Biochemist: Which surface of the target does the binder cover?

Structural biologist: Mostly loops on a DUF1643 domain-containing protein from Alphaproteobacteria: one acidic stretch, and another with exposed hydrophobic side chains. All structures and binding effects here are computed, not measured.

Biochemist: The target sequence is MSAVLSPCENYRYRLERNVSMFGPVAAVIMVNPSTADAEVDDATIRRVVGFGKRLGWSKVIVGNVFAYRATDIRHLARASDPVGPDNAMHLREILEAAEVTIVAWGTLSKLPVGLREQWRIVSETAESLTVPLKCFGVTKDGHPRHPLMISYQTALEDWCGV

The starting binder is SLEGLSPKEQRRLRREYRRNARKLARKTKRFLEENRNGNITPEMLKREFEPPVEAAGIDEADLEKLEALVKGKPNAEAIEIVKIMLRFAEANAQ

Computed backbone of the complex, before any changes:
């Protein structure tokens, strides 16, 4: 298990958890990191690992639309660079490493208006790499649901954008 | 289960898991060396590694899958299959 943080620790570009000896490597791309690090899980990471156990993943790699660490999504508006200077590179590497890619950044209405288009970088990068995207269903606005409040029995489905 | 544990308690459990993973990696390396010219069987894996230590990240279902994969295999293939467990233990040891 590991995490890639910026030197200032304000950004988490990547987090990895080993799940089992067998199965595909999965990526889960969410909106932004909270408190989890190399050794400590938060509620979201525990949920992601739980899905990995049910779905038979060997490892999960977590990336984010924004790499800036904040428990309150409104604090992204206060950061001068909520994406992070290395996030595009890490997202590309995560998408290349994964055998299955889940998107799960939730409804956009919680984001400041100026940040609501950033998810397109993930879609565009996946398209350029010919990486299909999956999700655990969509919100009313057609965006992929965050894993925290959904049942472990929720099936994966294709996500083709809005 | 890590639910409800403080960050300090989670770090303590993670250190324990790493220690147990290192022990499993050493045990698996020794097993592979002892059997490099042998005939690895499901019964040998069961005897050597059961009960699995869940604190090292391997449960009984994972061990049963490993046993099933080695069944009837030439030793060179069985060695590569057991190395899956070694790599997993080494990954958990970090």
């Amino acid at each position: 298990m590991s995490a890639v943080l910026s030197p200032c620790e304000n950004y988490r570009y990547r987090l990895e958890r080993n799940v089992s000896m067998f199965g595909p490597v999965a990526a889960v791309i969410m909106v932004n990191p909270s408190t989890a690090d190399a050794e400590v899980d938060d509620a979201t990471i525990r949920r992601v690992v739980g899905f990995g156990k049910r779905l038979g993943w060997s490892k999960v790699i977590v990336g984010n639309v924004f790499a800036y660490r904040a428990t309150d999504i409104r604090h992204l508006a206060r950061a001068s660079d909520p994406v992070g200077p290395d996030n595009a590179m890490h997202l590309r590497e995560i998408l290349e490493a994964a055998e299955v890619t889940i998107v799960a950044w939730g409804t956009l209405s919680k984001l400041p208006v100026g940040l609501r288009e950033q998810w397109r970088i993930v879609s565009e990068t996946a398209e350029s790499l010919t990486v299909p995207l999956k999700c655990f269903g969509v919100t009313k606005d057609g965006h992929p649901r965050h894993p925290l409040m959904i049942s472990y029995q929720t099936a994966l489905e294709d996500w083709c954008g809005v | 289960s890590l639910e409800g544990l403080s960050p300090k308690e989670q770090r303590r459990l993670r250190r324990e898991y790493r220690r147990n993973a290192r022990k499993l990696a050493r045990k698996t390396k020794r097993f592979l060396e002892e059997n490099r010219n042998g005939n690895i069987t499901p019964e040998m894996l069961k005897r050597e590694f059961e009960p699995p230590v869940e604190a090292a990240g391997i449960d009984e279902a994972d061990l049963e899958k490993l046993e099933a994969l080695v069944k009837g295999k030439p030793n060179a293939e069985a060695i590569e299959i057991v190395k899956i467990m070694l790599r997993f233990a080494e990954a958990n040891a970090q």

How do they meet?

Structural biologist: Binder helix 1 lies along the target's Asp37, Glu39, Val40 and Asp41, while helices 3 and 4 gather around its Met21 and Phe22. Each mutant is built on and compared with the reference, the best design so far.

Biochemist: What does p.Arg14Glu do in binder helix 1?

Structural biologist: Computed binding goes down sharply. Arg14 touches the target's Met1, hydrogen-bonds to the Glu39 backbone and forms a salt bridge with Asp41. With glutamate, the binder cannot be placed reliably, probably because the acidic loop repels it.

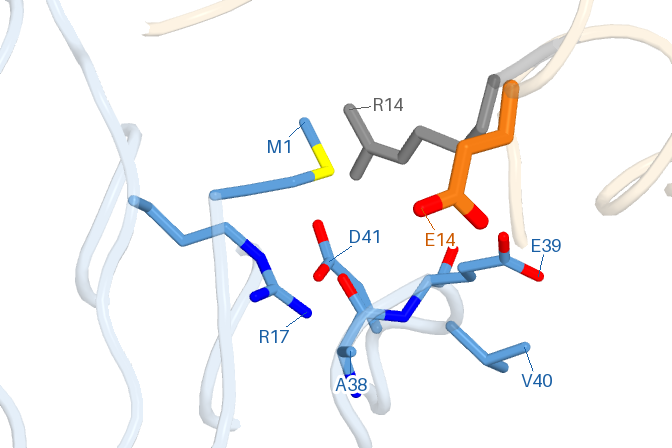
Close-up of p.Arg14Glu overlaid on the reference pose, with the old side chain gray, the new one orange, and target residues including Arg17, Glu39 and Asp41 blue. In every panel, a dashed line is a polar contact in that particular model; a bond that most other predictions lack is treated as absent in the text.

Biochemist: And p.Leu66Trp in helix 3?

Structural biologist: Predicted binding is essentially unchanged. Leucine only grazes the target's Phe22, whereas tryptophan covers both Met21 and Phe22. Binder Asp62 and Ala91 gain hydrogen bonds, but Ile58 leaves Met21. More contact need not mean a better design.

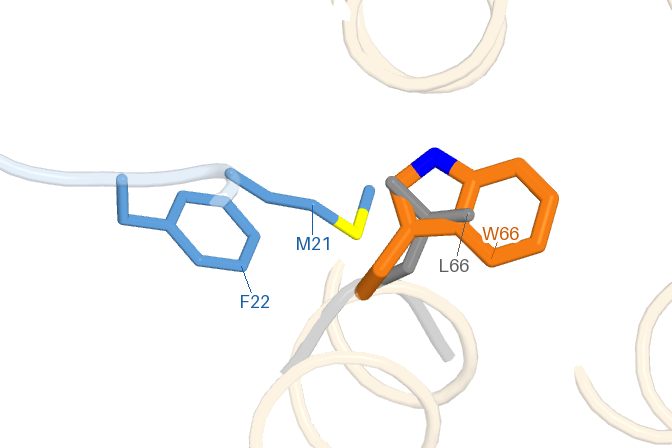
p.Leu66Trp beside target Met21 and Phe22.

Biochemist: What about p.Arg14Lys?

Structural biologist: The modelled interaction holds steady. Lysine keeps the packing on the target's Met1 and Glu39 and, like arginine, sits near the positive Arg17. It lacks the hydrogen bond and salt bridge, so those appear dispensable.

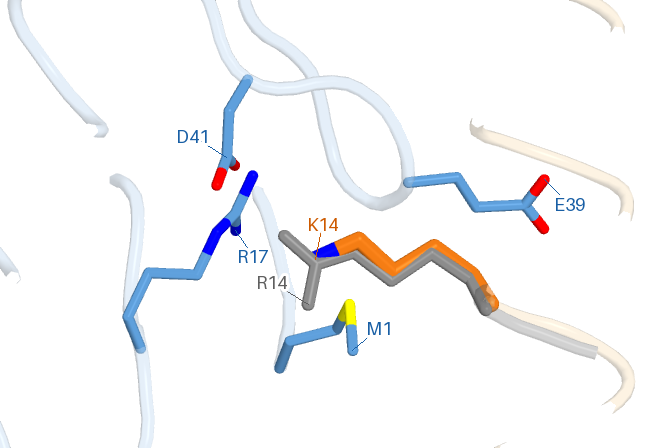
p.Arg14Lys with target Met1, Arg17, Glu39 and Asp41.

Biochemist: How does p.Ile84Pro fare in helix 4?

Structural biologist: Computed binding stays about level. Isoleucine rests against the target's Met21 and Phe22; proline just brushes Met21, while binder Phe88 picks up Asn18. Proline usually strains a helix, and the contacts don't explain this tolerance.

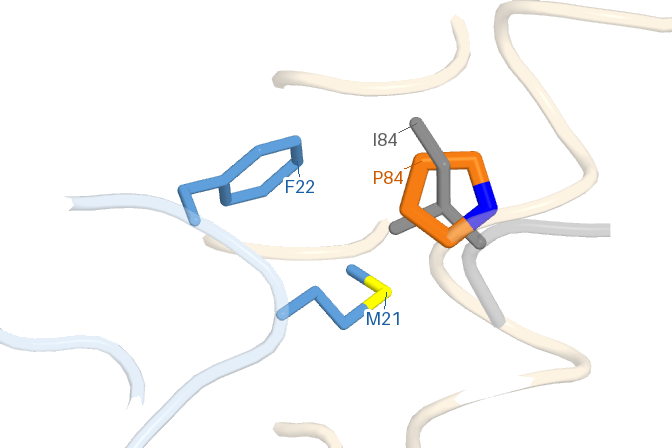
p.Ile84Pro near target Met21 and Phe22.

Biochemist: What happens with p.Thr28Val/p.Glu67Arg, in helices 1 and 3?

Structural biologist: Predicted binding is improved, and this mutant becomes the reference. Neither position touches the target consistently, before or after. An effect on the binder's fold or overall charge is conceivable, but neither substitution can be credited alone.

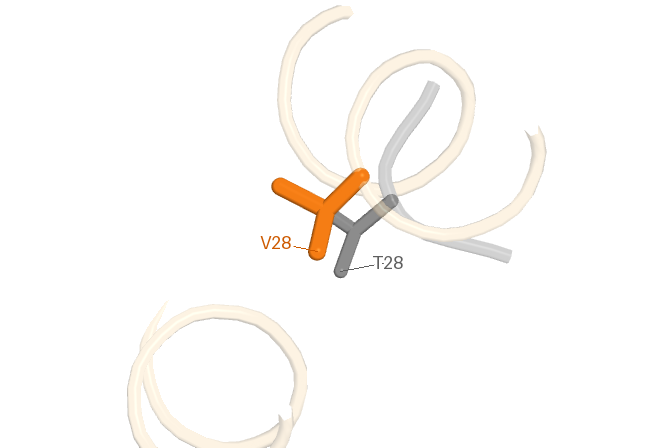
p.Thr28Val, with no target residue close enough to draw.

Biochemist: And p.Glu3Ser/p.Gln10Arg, in the N-terminal loop and helix 1?

Structural biologist: The modelled interaction gets weaker. Ser3 loses glutamate's contact with the target's Arg46. Gln10 lies against Val40 and hydrogen-bonds to the Asp41 backbone; arginine does neither and approaches Arg46, which may repel it. Binder Pro7 and Arg11 also let go of Val40 and Asp37, respectively.

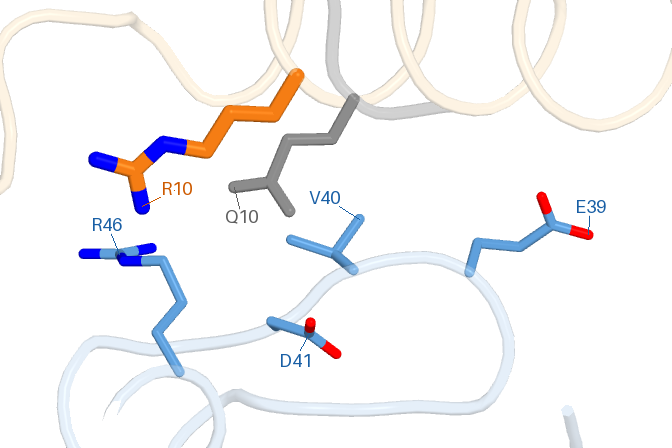
p.Gln10Arg with target Glu39, Val40, Asp41 and Arg46.

Biochemist: What comes of p.Arg18Glu/p.Lys65Ser, in helices 1 and 3?

Structural biologist: The pair is predicted to diminish binding greatly. Binder Arg18's salt bridge to the target's Glu39 disappears, and Pro7 and Arg11 again lose Val40 and Asp37. Ser65 still touches target Phe22, as lysine does. The charge reversal beside an acidic loop is the likelier cause, though it isn't isolated.

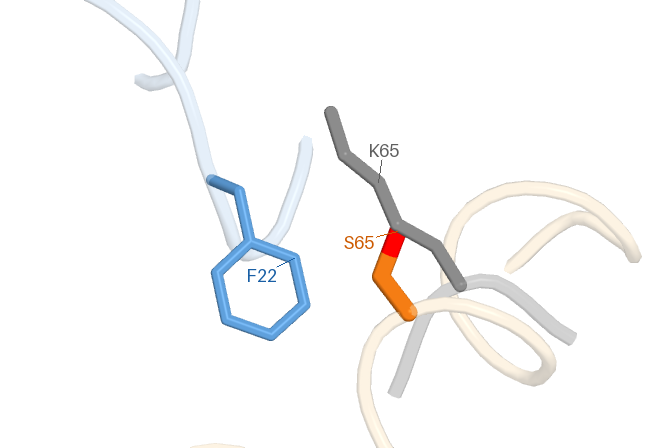
p.Lys65Ser beside target Phe22.

Biochemist: What about p.Phe88Met in helix 4?

Structural biologist: The modelled interface deteriorates badly. Phenylalanine spans the target's Asn18, Val19, Ser20 and Met21. Methionine reaches only Ser20 and Met21, although binder Asp62 gains contact with Ser20. A broad, rigid ring seems to cover this stretch better than a flexible chain.

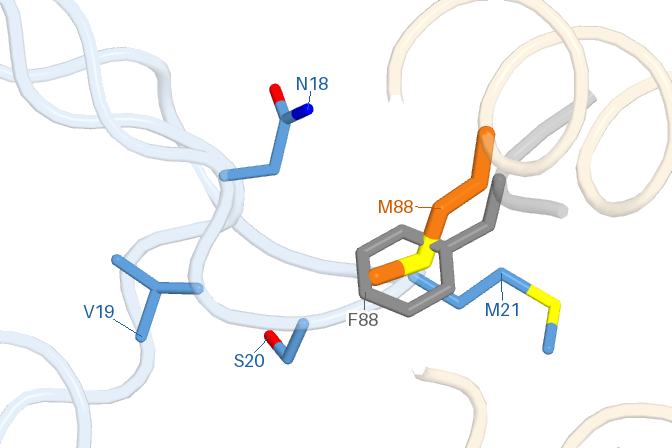
p.Phe88Met against target Asn18, Val19, Ser20 and Met21.

Biochemist: And p.Leu2Phe, in the N-terminal loop?

Structural biologist: Predicted binding hardly moves. Leucine only skims the target's Arg46 and phenylalanine finds no lasting partner, so there is apparently little to lose.

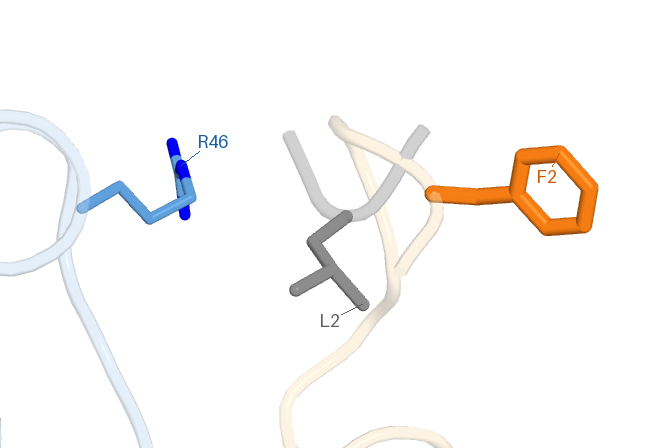
p.Leu2Phe near target Arg46.

Biochemist: How does p.Arg14Ile/p.Asp62Met fare, in helices 1 and 3?

Structural biologist: Computed binding goes down steeply, and no dependable binding arrangement emerges. In the reference, Arg14 engages the target's acidic loop and Asp62 lies against Met21 and Phe22. Branched isoleucine may lack the necessary reach, or methionine may fit poorly; the pair can't tell us which.

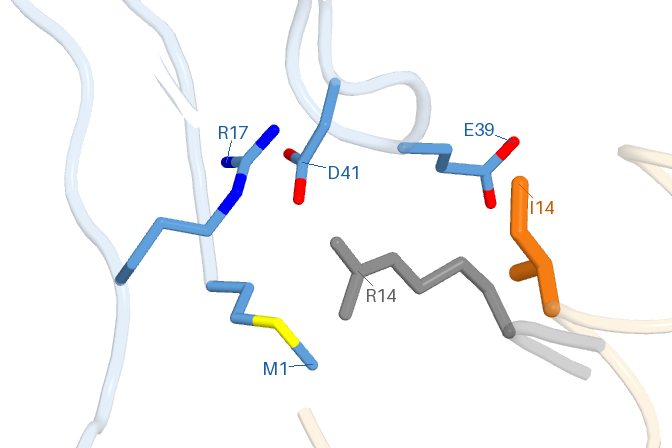
p.Arg14Ile overlaid on the reference pose, with target Met1, Arg17, Glu39 and Asp41.

Biochemist: What does p.Ala91Gly do in helix 4?

Structural biologist: Predicted binding is reduced. Both residues only lightly touch the target's Met1 and Asn18, so contacts don't account for it. Glycine's flexibility may loosen the end of the helix.

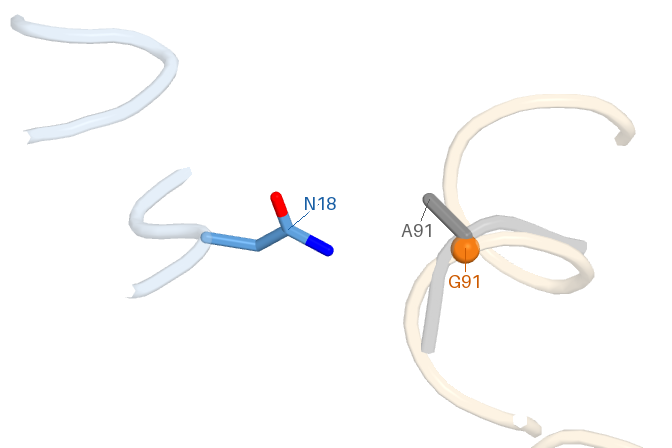
p.Ala91Gly beside target Asn18.

Biochemist: And p.Leu69Tyr/p.Met85Leu, in helices 3 and 4?

Structural biologist: The modelled interaction gets much weaker. Position 69 still meets the target's Phe22 and position 85 its Met21, while binder Ile58 loses Met21. That is little visible change for so large a drop. Perhaps a bulkier ring or a branched chain distorts the close fit here.

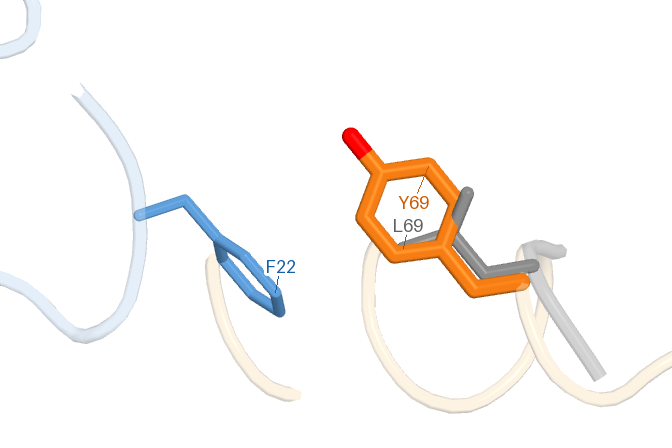
p.Leu69Tyr beside target Phe22.

Biochemist: What happens with p.Gln10Glu?

Structural biologist: Computed binding goes down. Glutamate forms a salt bridge with the target's Arg46, but sits near the negative Asp41 and gives up glutamine's backbone hydrogen bond and Val40 packing. Binder Pro7 and Arg11 lose Val40 and Asp37 too. With target charges of both signs nearby, a neutral hydrogen-bond donor seems to fit best.

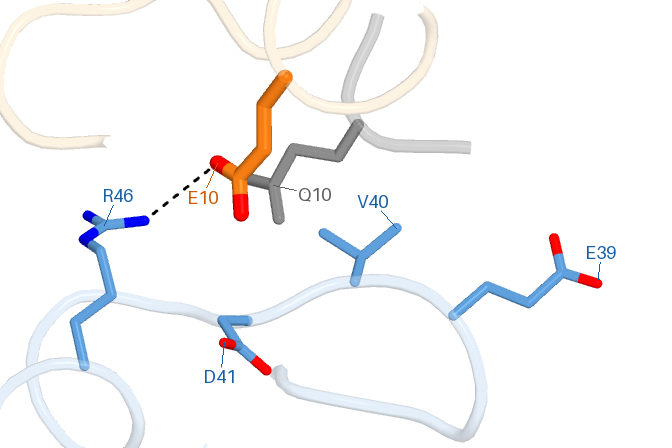
p.Gln10Glu with target Glu39, Val40, Asp41 and Arg46.

Biochemist: What about p.Arg14Tyr?

Structural biologist: The modelled interface improves, making this the new reference. Tyrosine lies against the target's Met1, Glu39 and Asp41, and hydrogen-bonds to Arg17 and Asp41; binder Leu2 also reaches Asp41. The salt bridge is gone, but a likely repulsion from Arg17 becomes a hydrogen bond. A long side chain with a polar, non-acidic tip seems to suit this site.

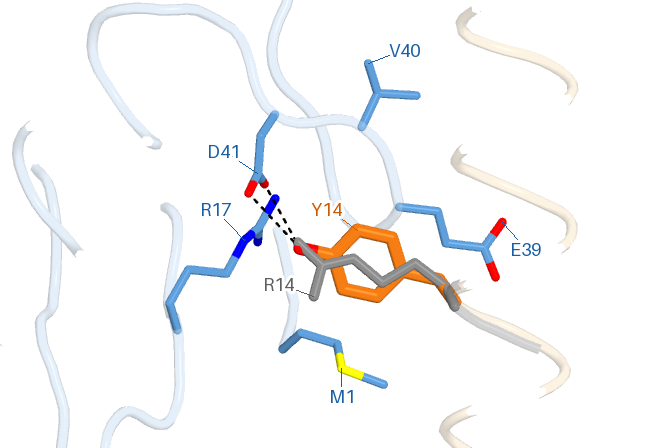
p.Arg14Tyr with target Met1, Arg17, Glu39, Val40 and Asp41.

Biochemist: And p.Ile58Glu/p.Lys65Ala, in helix 3 and the loop before it?

Structural biologist: Predicted binding is severely reduced, and the binder's placement becomes uncertain. In the reference, Ile58 touches the target's Met21 and Lys65 its Phe22. Adding a charge and shortening a side chain plausibly spoils this hydrophobic packing, though the blame can't be divided.

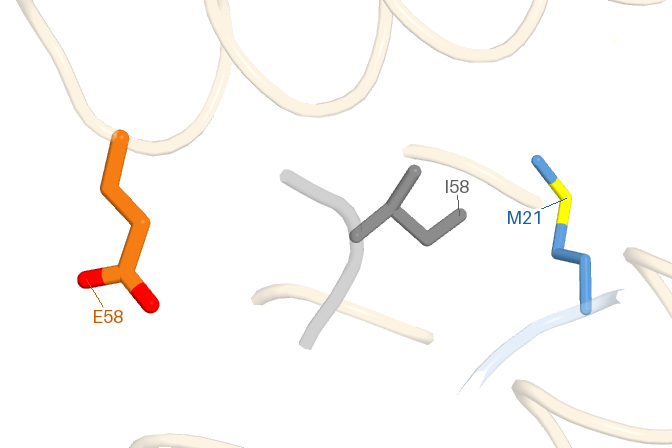
p.Ile58Glu overlaid on the reference pose, near target Met21.

Biochemist: What does p.Glu60Leu do in helix 3?

Structural biologist: It is predicted to boost binding, and becomes the reference. Neither side chain has a lasting target contact. Binder Ile58 and Leu66 actually leave Met21, and Asn92 loses its hydrogen bond to Asn18, so contacts don't explain the gain. Leucine might steady the helix, or one less negative charge might help near the acidic loop.

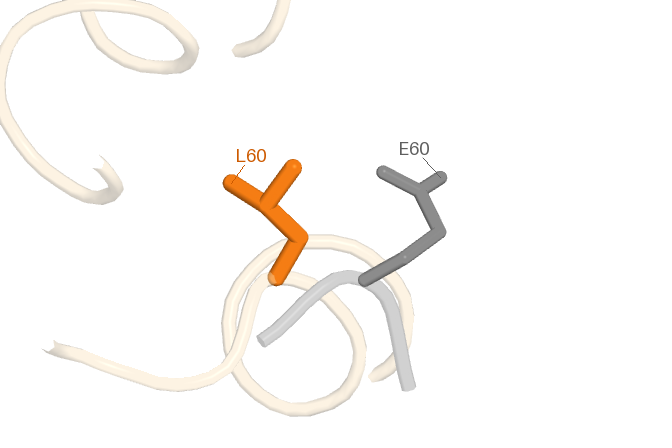
p.Glu60Leu, with no target residue close enough to draw.

Biochemist: Which design is best overall?

Structural biologist: The one carrying p.Arg14Tyr/p.Thr28Val/p.Glu60Leu/p.Glu67Arg. Its interface is modelled with confidence, and its predicted binding is greatly improved over the start. Its sequence is SLEGLSPKEQRRLYREYRRNARKLARKVKRFLEENRNGNITPEMLKREFEPPVEAAGIDLADLEKLRALVKGKPNAEAIEIVKIMLRFAEANAQ

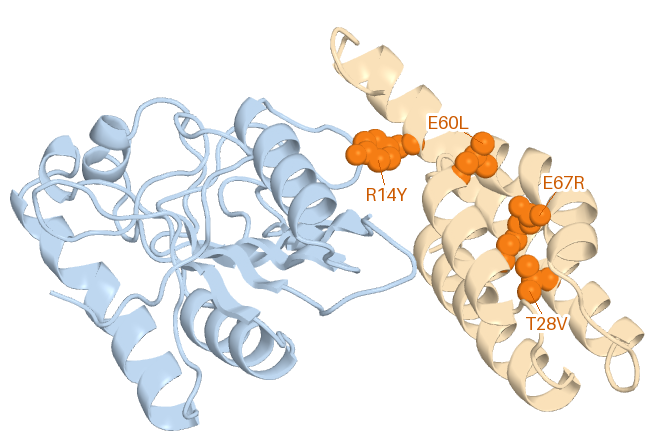
The whole final complex, with the target pale blue, the binder pale orange and the side chains that differ from the start as orange spheres.

Biochemist: So what does this target want from a binder?

Structural biologist: Along the acidic loop, the predictions favor binder arginines at 11, 15 and 18 facing the target's Asp37 and Glu39, with Pro7 and neutral Gln10 on Val40. At binder position 14 they favor tyrosine, which links the target's Arg17 and Asp41.

At the hydrophobic loop, they favor aromatic Phe88 across the target's Asn18 to Met21, and keeping Met85 against Met21, Lys65 and Leu69 against Phe22, and Asp62 hydrogen-bonded to Ser20 and the Met21 backbone. Support for those last four comes from contacts and paired substitutions only. Binder positions 2, 66 and 84 tolerate the changes tried, and positions away from the interface can matter too.

The predictions argue against glutamate at 10 or 14, methionine at 88 and glycine at 91, and less certainly against arginine at 10, isoleucine at 14 and glutamate at 18 or 58.